# A helical minibinder against a Sphingomonadaceae peptidase

A tryptophan in a loop was the landmark of this site on a Sphingomonadaceae peptidase, and both helices of a 63-residue minibinder gathered around it. All structures here were computed, and each effect reflects a model's assessment of the predicted interface, not a measurement.

Target sequence: MVELVHVPLLNVEASAGHGALAEMEAKSAQFGFDEKWLRRLTASKASSLSIIAVHGDSMEPTLHDGDEVMVDLGDGQSRLRDGIYVLRMDDMLSVKRIALEPQGKRASVLSDNPAYPSWRGLEKRTLNIVGRVLWFGRAL

Starting binder: MTDEERRRILKLYFALEHAHEAVIKLEKRSGDFSEEEKKELKKIKKILHKLMKILQKIMEKNQ

That tryptophan, target W119, met binder I9, L10 and Y13 from the first helix and L55, Q56 and M59 from the second. The first helix also crossed the target's hydrophobic strand residues L87, M89 and M92, then a polar patch around S58, S94 and K96. Each binder mutant was compared with the parent sequence, meaning the best design up to that point.

## The first helix across the strands

R7F+E17H+E21N was predicted to weaken binding sharply. Binder E17 had formed a salt bridge with target K96 and hydrogen bonds with target S58 and S94. Histidine hydrogen-bonded to target S58 and K96 but offered no negative charge. The shorter binder N21 only grazed target H55 and G56, and closer contact between binder F7 and target M89 apparently could not compensate.

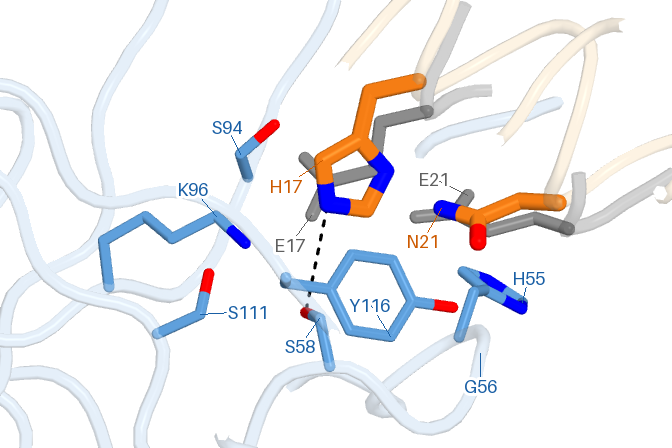
E17H and E21N near target H55, S58 and K96, with old side chains gray, new ones orange and target residues blue. Only one of the repeated predictions is pictured each time, with dashes for its possible hydrogen bonds; the description keeps to bonds found in a majority of the models.

L10P+I24T scored far below the parent sequence. Binder L10 had spanned target M89 and W119, whereas proline reached only the tryptophan and, lacking a backbone NH, probably disturbed the helix. Binder T24 lost isoleucine's hold on target G56 and D57.

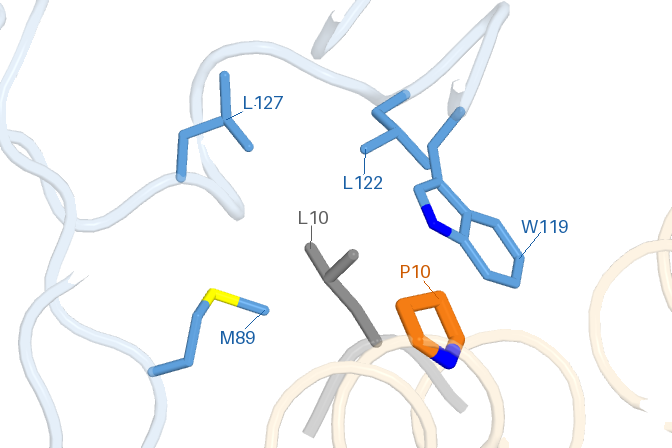
L10P beside target M89 and W119.

F14V+E21T+K28N was predicted to be damaging. The ring of binder F14 had covered target L87, M89, M92 and S94, but the smaller valine reached only the methionines. Binder N28 gave up a salt bridge to target D65, while binder T21 kept glutamate's neighbours.

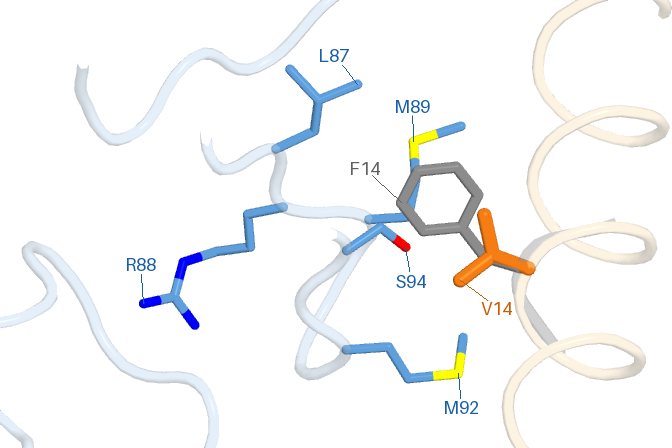
F14V among target L87, M89, M92 and S94.

L10F+H49M scored below the parent sequence. Binder F10 added contacts with target L87, V109 and L122, but binder M49 lost histidine's hydrogen bond to the backbone of target A115. The salt bridge from binder D3 to target R125 also disappeared, so polar losses may have outweighed the wider hydrophobic contact.

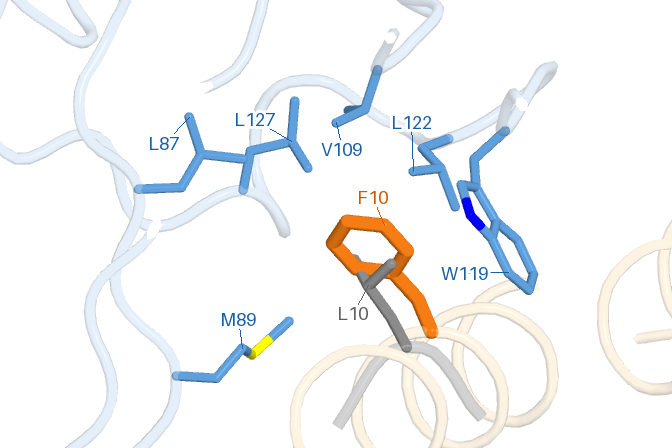
L10F among target L87, M89, V109, W119 and L122.

For Y13W+F14A+M52E, the prediction was much weaker binding. Binder W13 traded target P117 for M89 and V109, while binder A14 retained only target M89, probably leaving a gap. Binder E52 lost methionine's contact with target Y116, and the unchanged binder L10 came away from target M89 and W119.

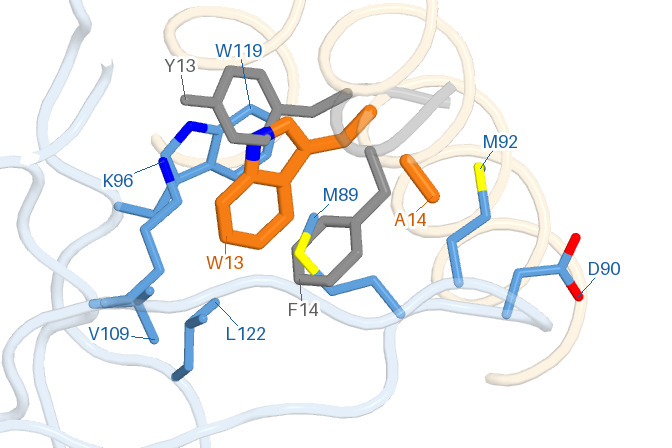
Y13W and F14A near target M89, M92, V109 and W119.

## The binder's ends and second helix

D3N+K53D was predicted to strengthen binding and became the parent sequence. Binder D3 had paired with target R125 but also sat near the negative target E123. Neutral asparagine hydrogen-bonded to target T126 instead, plausibly relieving that repulsion. Binder position 53 only brushed the target before and after, though its contribution could not be separated.

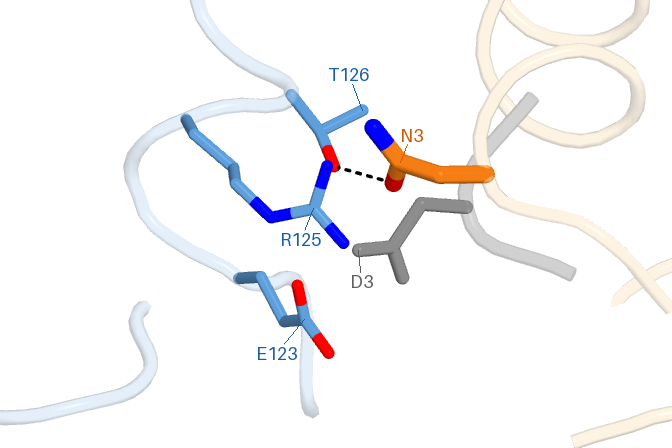
D3N beside target E123, R125 and T126.

M52F+Q63H scored below this new parent sequence. Binder F52 lay against target Y116 and P117 just as methionine had, so the ring found no new partner. At the binder's tail, H63 lost glutamine's hydrogen bond to the backbone of target R120, a possible source of the decline.

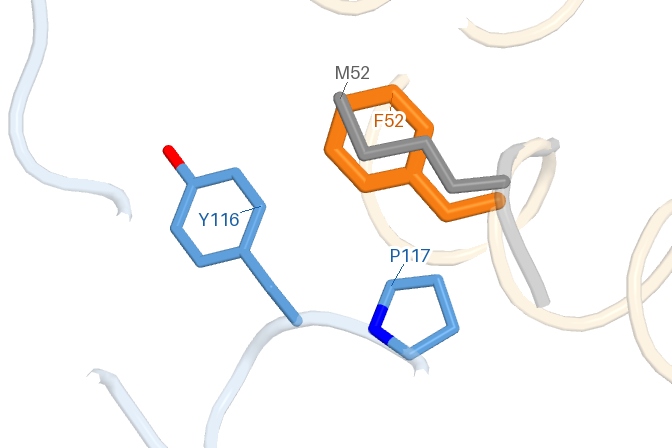
M52F against target Y116 and P117.

F14Y+L55F+Q63L was predicted to be severely damaging. Binder Y14 lost target L87 and M92 and met K96, perhaps because its hydroxyl suited the hydrophobic patch poorly. The side chain of binder L63 could not hydrogen-bond to target R120, and binder position 55 still only skimmed target W119.

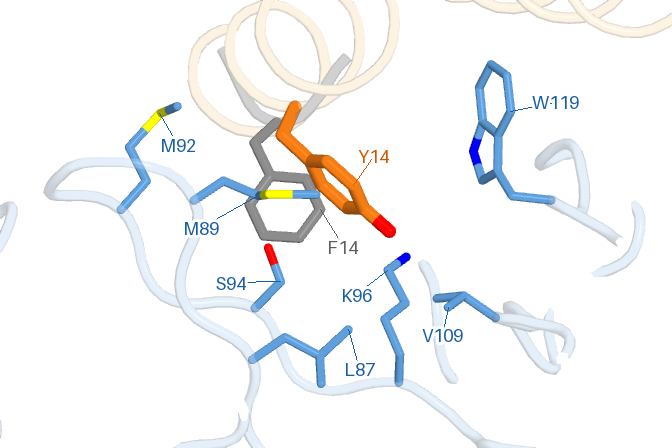
F14Y among target L87, M89, M92 and K96.

H49I+Q56N was predicted to be tolerated, scoring about level, and was not carried forward. Binder N56 preserved glutamine's contacts with target P117 and W119 and its hydrogen bond to the backbone of target S118, suggesting that the shorter amide sufficed. Binder I49 lost target A115 but stayed against Y116.

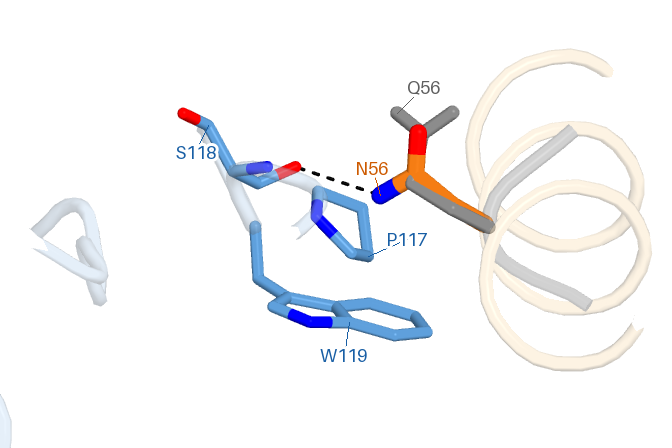
Q56N beside target P117, S118 and W119.

## The centre of the interface

I9Y+L10H+E17Q scored far below the parent sequence. The mutant could not be placed reliably on the target, so no new contacts explained the result. It had replaced the aliphatic side chains of binder I9 and L10, beside target W119, and removed the charge that paired with target K96.

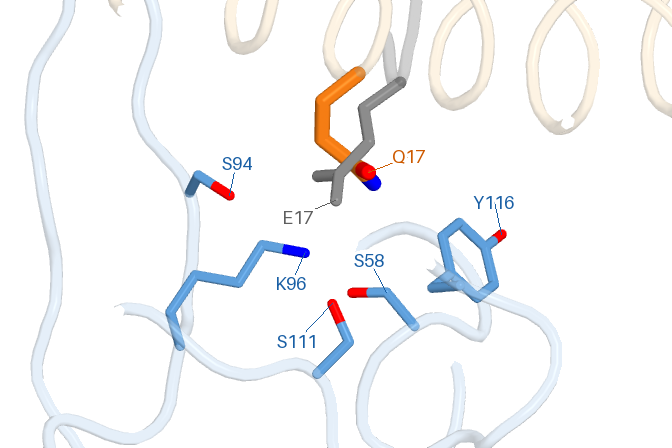
E17Q with target S58, S94 and K96.

Y13W+H18Y was predicted to weaken binding. Binder W13 kept target P117 and W119 and added K96 and V109, while binder Y18 reproduced histidine's contacts with target M92 and the L93 backbone. The bulkier rings may have unsettled their neighbours, since binder E17 lost its hydrogen bond to target S94.

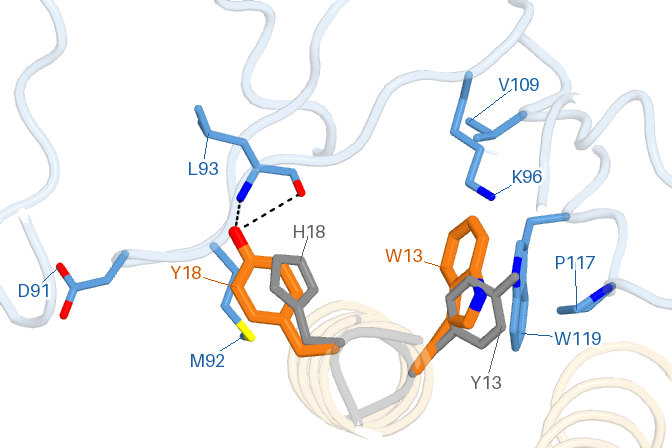
Y13W and H18Y near target M92, L93, K96 and W119.

Y13E+A15Q+K28Q was also predicted to be damaging. Binder E13 stayed against target P117 and W119, but a carboxylate probably suited those rings less than tyrosine had. Binder Q15 drew closer to target M92, while binder Q28 reduced the salt bridge with target D65 to a hydrogen bond.

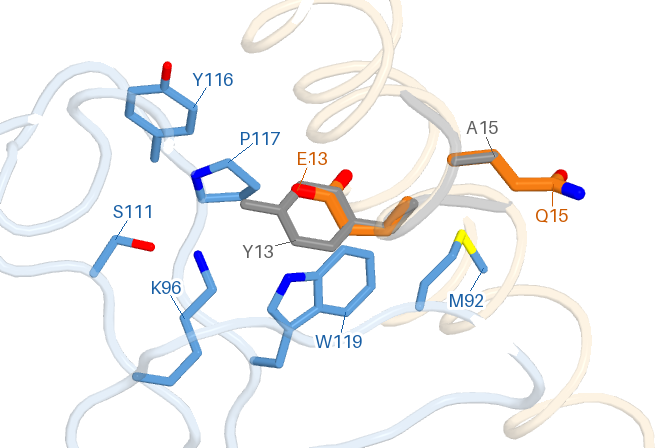
Y13E and A15Q near target M92, P117 and W119.

With F14M+Q56L, the design scored below the parent sequence. Binder M14 reached target L93 but lost L87, suggesting that a flexible chain was an imperfect substitute for the ring. Binder L56 still touched target P117 and W119 but had no side-chain amide for the backbone of target S118.

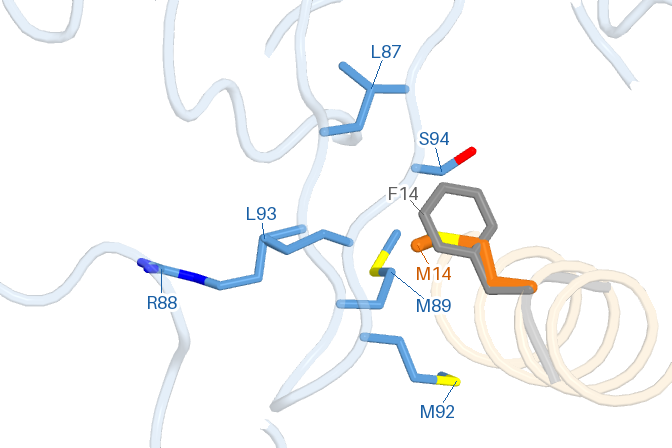
F14M among target L87, M89, M92 and L93.

## The target's flanking loops

E21A+Q56N+M59Y was predicted to be advantageous, and all three changes joined the parent sequence. Binder M59 had touched only target W119, whereas tyrosine also lay against target R120 and hydrogen-bonded to its backbone. Binder N56 kept glutamine's contacts, and binder A21 kept target H55 while releasing G56. The tyrosine's reach was a plausible explanation, although no mutant isolated it.

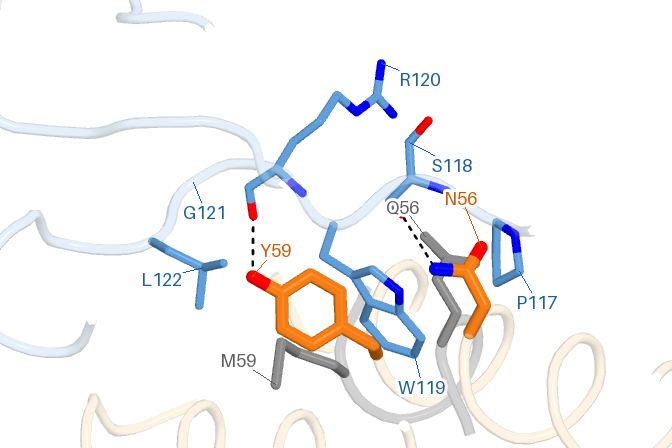
Q56N and M59Y along target P117, S118, W119 and R120.

Weaker binding was predicted for L10Y+A21N. Binder Y10 added target L122, and binder N21 gained a hydrogen bond to the backbone of target H55, so the local contacts did not explain the decline. Elsewhere, binder R7 slipped off target M89, perhaps reflecting adjustment to the larger residues.

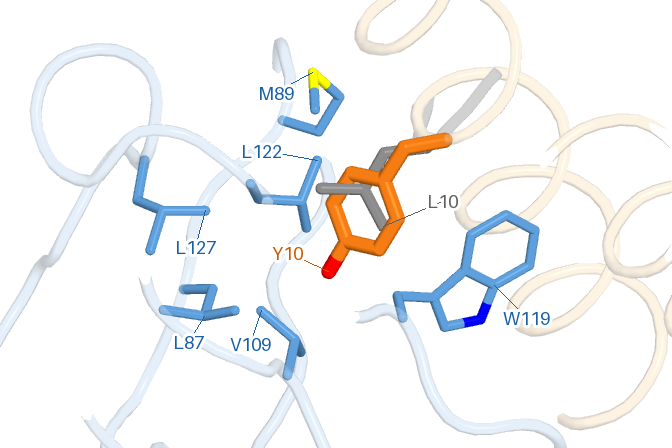
L10Y among target M89, W119 and L122.

R7F+I24V scored below the parent sequence. Binder F7 kept target M89 but lost T126. Binder V24, a carbon smaller than isoleucine, kept target D65 but no longer reached G56 or D57, which may have loosened the fit against that loop.

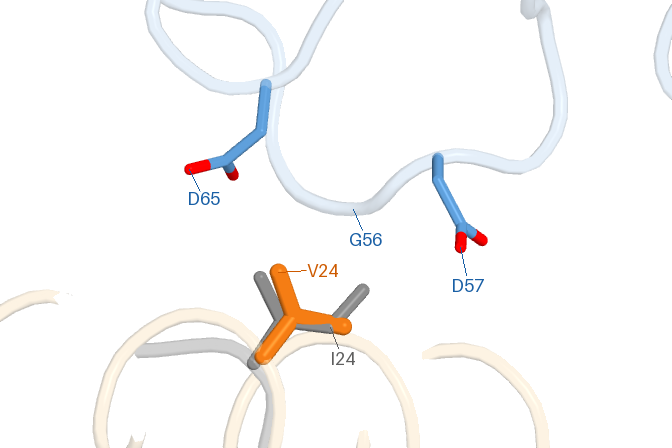
I24V beside target G56, D57 and D65.

## The whole interface

The best design overall carried D3N+E21A+K53D+Q56N+M59Y. It scored above the starting binder, and its interface was predicted with confidence.

Final binder: MTNEERRRILKLYFALEHAHAAVIKLEKRSGDFSEEEKKELKKIKKILHKLMDILNKIYEKNQ

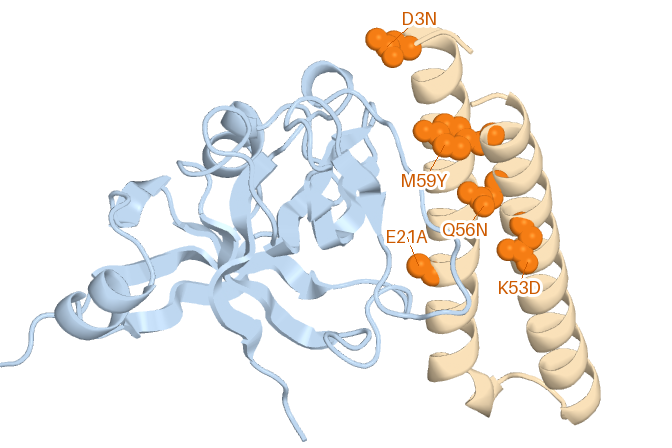
The final complex, with the target pale blue, the binder pale orange and side chains that differ from the start as orange spheres.

What did this target want from a binder? Every mutant combined changes, so the preferences at single positions remained inferences. The predictions favored a hydrophobic centre of binder L10, Y13 and F14, spanning the target's methionines and W119. Every mutant that altered one of them fared worse, whether the replacement was larger, smaller or more polar.

Around that centre, they favored an acidic binder E17 for target K96, a basic binder K28 for target D65, and the full reach of binder I24. At the edges, they favored a neutral amide at binder position 3, a small residue at 21, either amide at 56, and tyrosine at 59 with glutamine at 63 to bond with the backbone of target R120. They argued against proline in the first helix, aromatic rings at binder positions 7 and 10, and giving up the salt bridges to target K96 and D65.